Side-chain replacements in a minibinder against MjaVIP

The target was MjaVIP, a putative type II restriction enzyme from Methanocaldococcus jannaschii. Its site combined an exposed strand edge with neighbouring helices, where aromatic and aliphatic side chains lay among charged ones.

Target sequence: MLHFGGFIMEINHISKILEKEREEYIRNKVEEYLKQGFSKDDAVNKANQSWRTYIGHRIQDVIYNLLKKFLKDSGLKVTTDKALNNRNLPEELDKVKRLIAINYGEYLFLPDADVIVYKVENNDIKIIAIISVKNSFRERRFETTYWKLKLKESPVTSHIKVFLATPDKDNEISYKCPNGKPKKMRIILEYELDGIYFLKEDFEETEKAKHFGKIVEDIIEISKKL

Starting binder, 93 residues: GKFKFVDMDKEDLVELLFAHLKKHQPKVLKKYQELEKELENAEDDKVLKVHKKIIAHLIEHGKEFHDGIEAVEKEEFGNQKGGDRLRRKRRRR

All structures and binding outcomes described here were computed, and none was measured in an experiment. Each variant was made from, and compared with, the best design so far, called the template.

Per the model, K to H at position 10 probably impaired recognition of the target severely. In the binder's first helix, the lysine had rested against target F109 and P111 and hydrogen-bonded to the L110 backbone. The shorter, more rigid histidine may have fitted poorly, but no reliable pose emerged to confirm this.

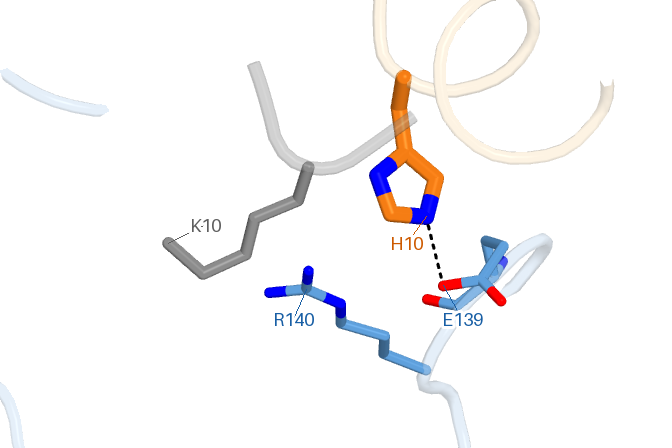
K to H at position 10 near target E139 and R140, with the old binder overlaid on the new pose, the old side chain gray, the new orange and target residues blue. Only one of the repeated predictions is pictured each time, with dashes for its possible hydrogen bonds; only those that persist from model to model count as bonds in the text.

The variant with R to I at position 87 and R to L at position 93 was predicted to be strongly affinity-lowering. Binder R87 had lacked a steady partner, while the terminal R93 had hydrogen-bonded through its backbone to target S136 and R138. Both replacements traded charge for hydrophobicity, but the uncertain pose left the cause unresolved.

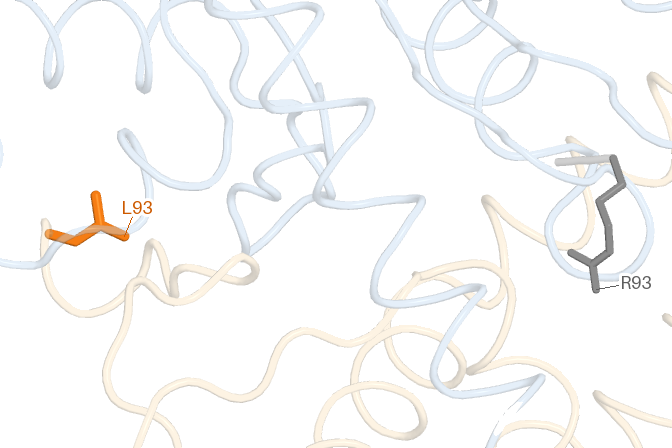
R to L at position 93, with no target residue near enough to draw.

With K to V at position 52 and R to D at position 92, the modelled grip was far looser than before. Binder K52, in the third helix, had lain against target Y191, whereas R92 in the tail had only grazed target N135 and S136. Valine's short reach or the charge reversal could have been responsible; the complex could not be placed reliably.

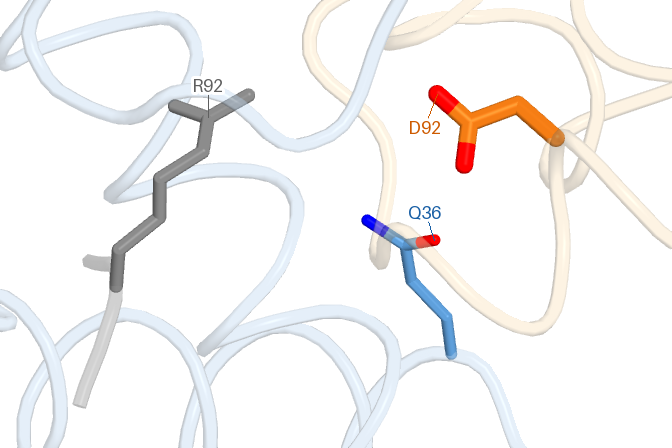
R to D at position 92, with target Q36.

As a result of F to R at position 5 and D to W at position 44, predicted affinity decreased. Binder F5, on the first strand, had nestled among target K97, A101, L108 and L110. Arginine instead paired with target D81 and D112, the pose shifted, and binder K4 lost its bonds to target E106. The tryptophan added contact with target K184, so the disturbed strand seemed the likelier cause.

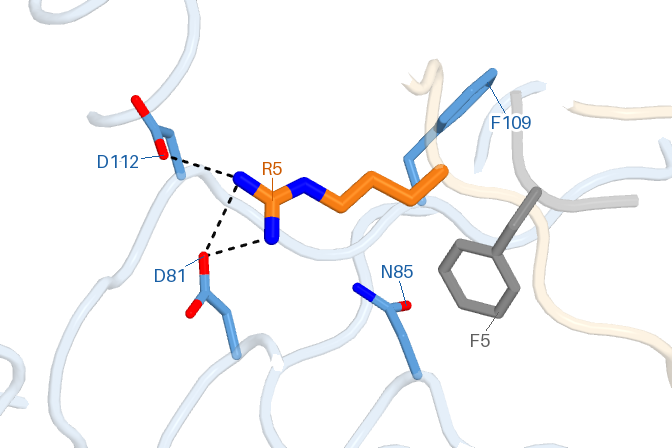
F to R at position 5, with target D81, N85, F109 and D112.

The variant with E to H at position 36 and H to M at position 51 looked like a much worse binder than the template in the prediction. Binder E36 had formed a salt bridge with target R141, and binder H51 had hydrogen-bonded to target E192 beside I188 and Y191. No dependable pose resulted, and losing either polar pairing might have mattered.

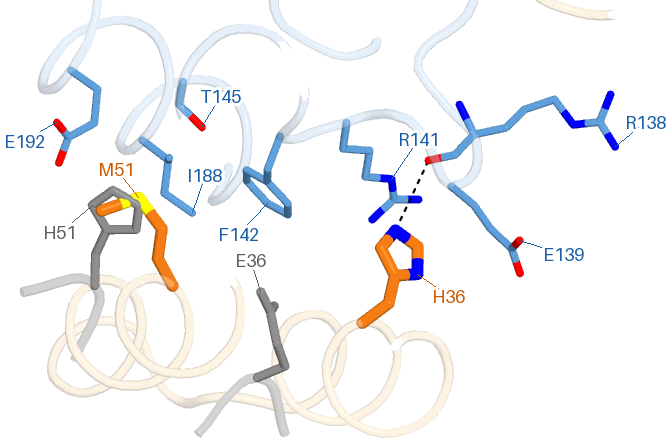
E to H at position 36 and H to M at position 51, with target R141, F142, I188 and E192.

The complex bearing K to Q at position 10 and E to A at position 70 was predicted to be slightly tighter, and this variant became the template. Glutamine kept contact with target F109 and touched D112 in place of L110 and P111. Alanine still met target Y104, as glutamate had. Neutral side chains may have suited these aromatic neighbours, though neither replacement was tested alone.

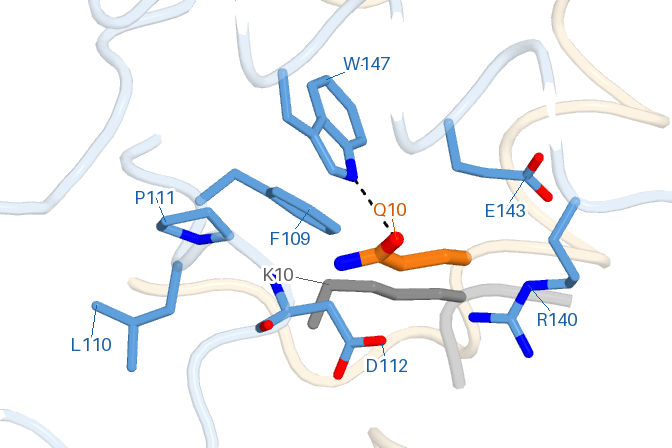
K to Q at position 10, with target F109, L110, P111 and D112.

Per the model, K to P at position 2 probably left recognition intact. Neither residue made steady contact with the target from this loop, which plausibly explained the tolerance. The template was kept.

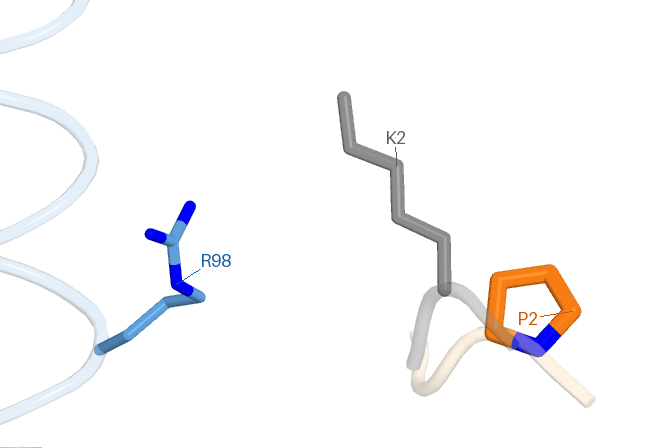
K to P at position 2, with target R98.

The variant with K to H at position 4 and R to Q at position 93 was computed to be affinity-preserving. Histidine retained the strand's hydrogen bonds to target E106 and L108, which ran from backbone to backbone and did not involve the side chain. At the tail, glutamine gave up a salt bridge with target D114 but bonded to H57, N135 and S136. Neither replacement was carried forward.

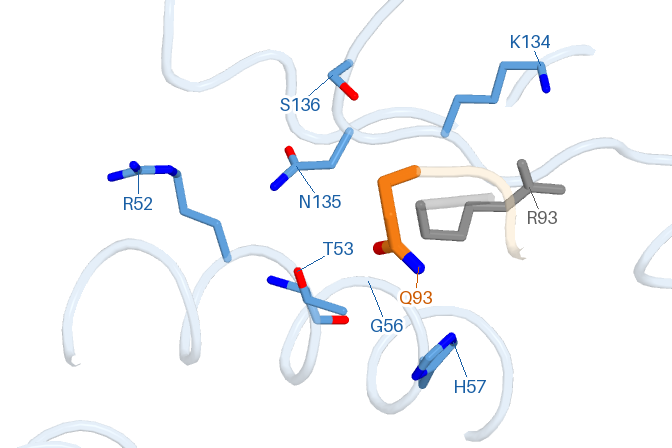
R to Q at position 93, with target T53, H57, N135 and S136.

With L to F at position 48 and R to N at position 91, the predicted grip was far looser. Leucine in the third helix had fitted against target I187 and Y191, while phenylalanine met only Y191. Asparagine engaged target T53 and H57, where arginine had lacked a steady partner. The bulky ring may have fitted badly, although the rearranged tail could also have contributed.

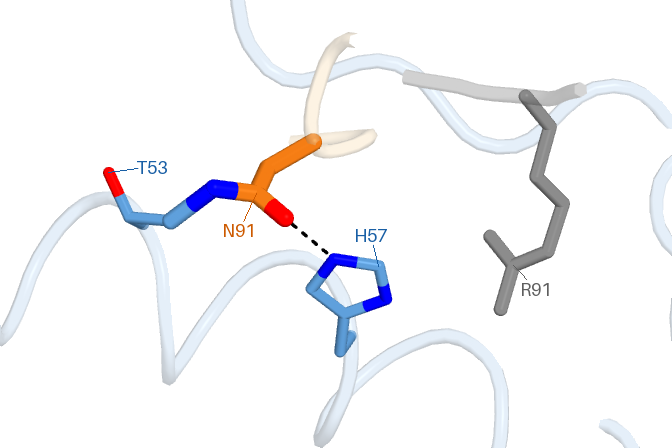
R to N at position 91, with target T53 and H57.

As a result of F to P at position 3 and E to D at position 40, computed affinity increased slightly, and both entered the template. Phenylalanine had touched target G105, E106 and L108; proline lay against Y107 and L108, its backbone bonding to target R98. Aspartate, in the second helix, kept a backbone bond to target K184 and added a salt bridge with R141. Either change could have supplied the gain.

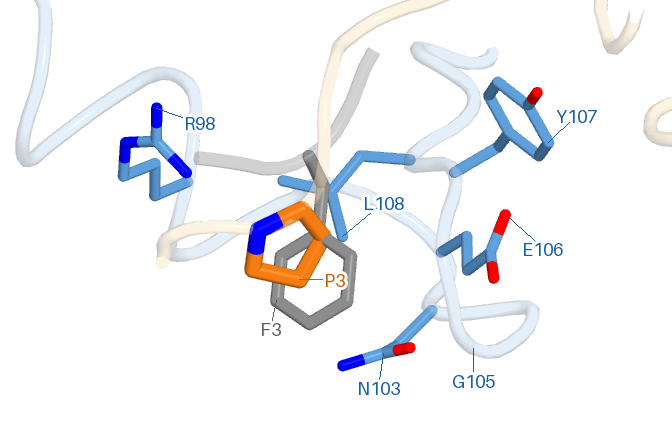
F to P at position 3, with target R98, E106, Y107 and L108.

The variant with P to Q at position 3 and A to W at position 42 looked, as modelled, like a worse binder than the template. Glutamine exchanged the bond to target R98 for bonds to N103 and G105. Tryptophan merely preserved its loop's backbone bond to target K184, its large ring finding no target partner. These contacts did not clearly explain the decline.

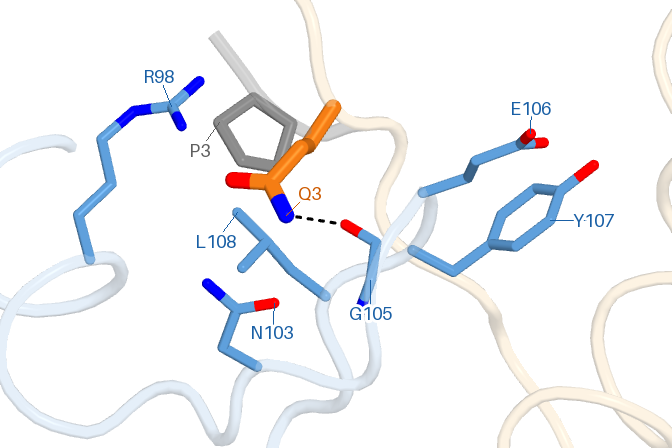
P to Q at position 3, with target R98, N103, G105 and L108.

The complex bearing F to V at position 65 and G to W at position 78 was predicted to be about as tight as the template's. Valine lost the phenylalanine's contacts with target F142 and Y146, and tryptophan found no steady partner where glycine had brushed target Y107. The pose shifted, and new contacts, including a salt bridge from binder D7 to target K97, may have compensated. The template stayed unchanged.

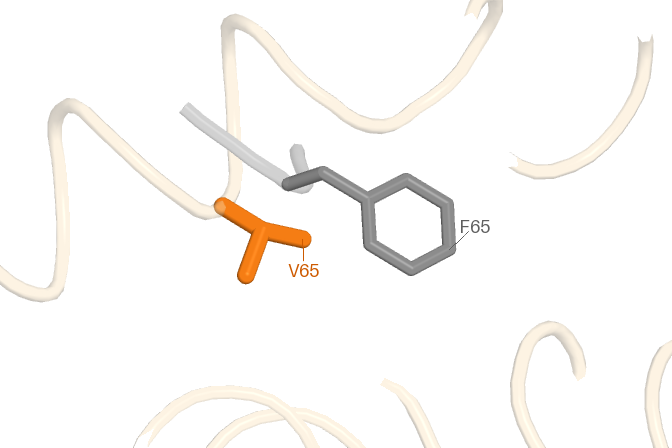
F to V at position 65, with no target residue near enough to draw.

Per the model, H to W at position 66 probably impaired recognition. Both rings leaned on target Y104 from the third helix, so the extra bulk brought no new partner, and elsewhere binder Q10 lost touch with target D112. A smaller, polar residue may have suited this position better.

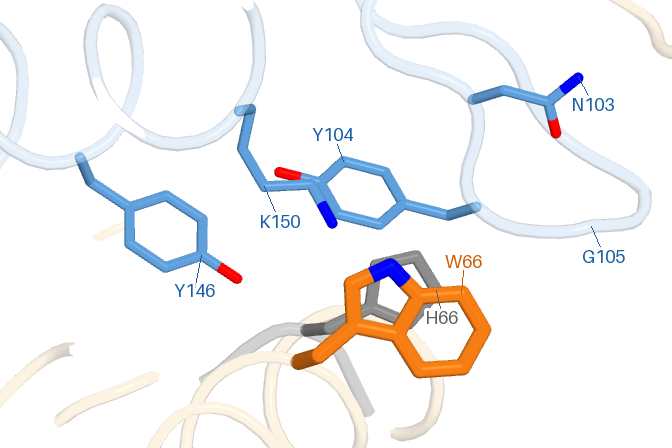
H to W at position 66, with target Y104, Y146 and K150.

The variant with P to R at position 3 and H to D at position 66 was predicted to be affinity-preserving. Arginine added hydrogen bonds to target N103 and G105, while aspartate stayed against target Y104, bonded to Y146 and paired with the positive K150. Losses elsewhere, including the backbone bond between binder K4 and target E106, perhaps offset these gains. Neither replacement was retained.

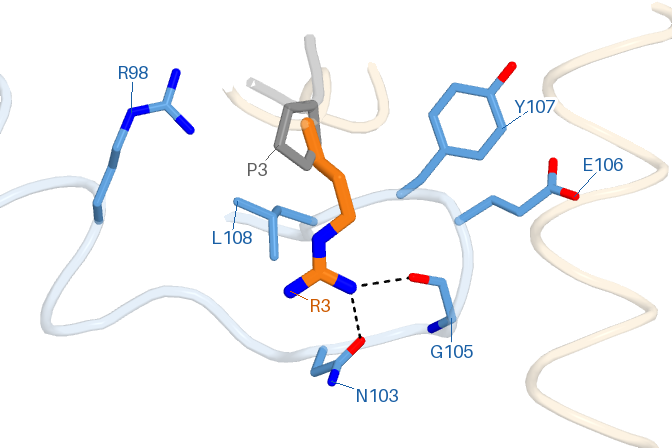
P to R at position 3, with target R98, N103, G105 and E106.

With L to I at position 48 and I to K at position 59, the computed grip was looser than before. Position 48 still met target I187 and Y191, and position 59 still met target L149, although binder L58 lost that partner. A charge beside this hydrophobic residue, or altered branching at position 48, might have been the cause.

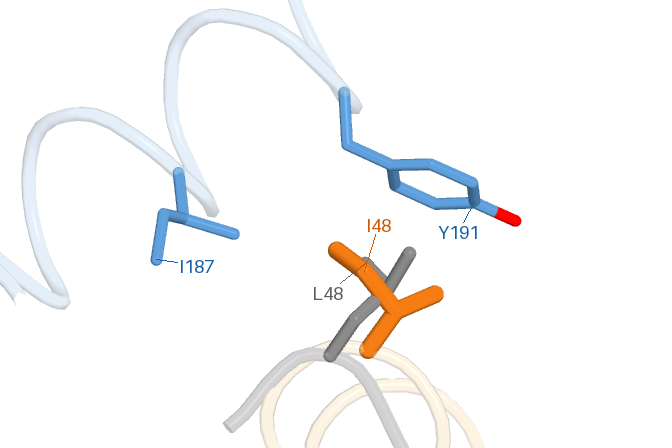
L to I at position 48, with target I187 and Y191.

After I to V at position 69, predicted affinity held. One carbon smaller, valine remained against target Y104 but no longer reached Y146, suggesting that the latter contact was dispensable. The template kept its isoleucine.

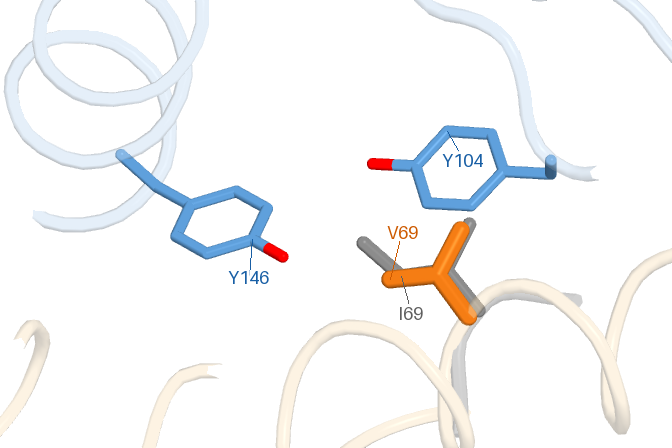
I to V at position 69, with target Y104 and Y146.

The variant with K to E at position 2 looked like neither a better nor a worse binder in the prediction. Lysine had sat near the like-charged target R98, but glutamate only skimmed that arginine and formed no salt bridge. Charge apparently mattered little here, and the replacement was not kept.

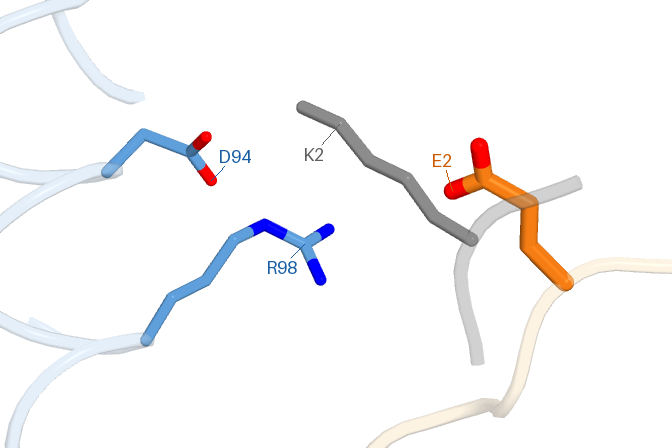
K to E at position 2, with target D94 and R98.

The complex bearing E to F at position 73 was predicted to be tighter, and this variant became the template. From the third helix, glutamate had touched target Y104 and Y107; phenylalanine kept both and reached F109 as well. Binder Q10 and L13 also gained contact with target W147. This lone replacement suggested that the aromatic cluster preferred a nonpolar ring to a carboxylate, which is costly to shield from water.

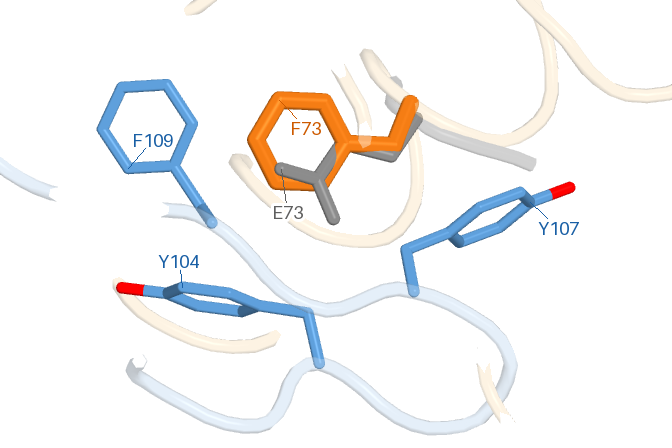
E to F at position 73, with target Y104, Y107 and F109.

Per the model, P to T at position 3 with M to I at position 8 probably left recognition intact. Threonine rested on target E106 and L108 just as proline had, and isoleucine settled against target F109, which methionine had scarcely reached. These loop changes brought no evident benefit and were not kept.

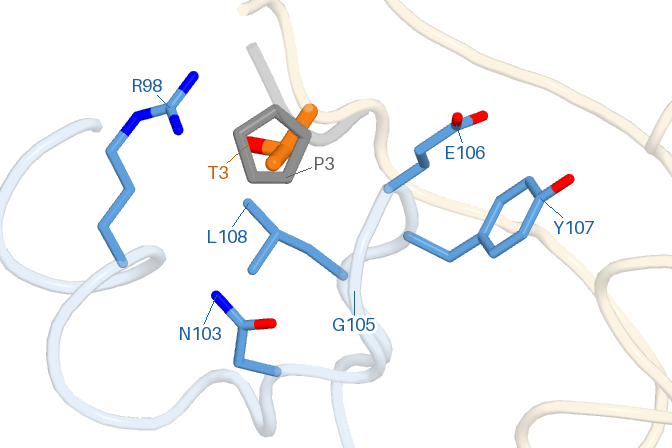
P to T at position 3, with target E106, Y107 and L108.

The best design therefore carried F to P at position 3, K to Q at position 10, E to D at position 40, E to A at position 70 and E to F at position 73. It was predicted to bind far better than the start, with a confidently modelled interface.

Final binder: GKPKFVDMDQEDLVELLFAHLKKHQPKVLKKYQELEKELDNAEDDKVLKVHKKIIAHLIEHGKEFHDGIAAVFKEEFGNQKGGDRLRRKRRRR

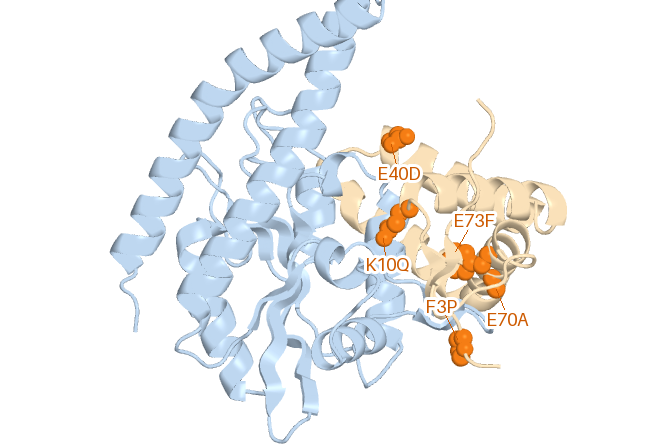
The final complex, with the target pale blue, the binder pale orange and side chains differing from the start as orange spheres.

Overall, the predictions favoured a binder that covered the target's aromatic residues with nonpolar side chains. The clearest case was phenylalanine at binder position 73, against target Y104, Y107 and F109. Binder positions 4 and 6 paired with the target strand through their backbones, while binder V14, L17, F18 and Y32, never varied, surrounded target F142. Less certainly, because the replacements came in pairs, the predictions favoured phenylalanine at binder position 5, glutamine at 10, leucine at 48, a long side chain at 52, a hydrophobic one at 59 and alanine at 70. The same caution applied to acids at 36 and 40 facing target R141, and to histidine at 51 facing target E192.

The predictions argued against tryptophan at binder position 66 and especially histidine at 10, and more tentatively against positive charge at 5 or 59 and hydrophobic or acidic replacements of the arginines near the tail. Binder positions 2 and 69 tolerated the changes tried, and extra polar contacts alone did not ensure tighter predicted binding.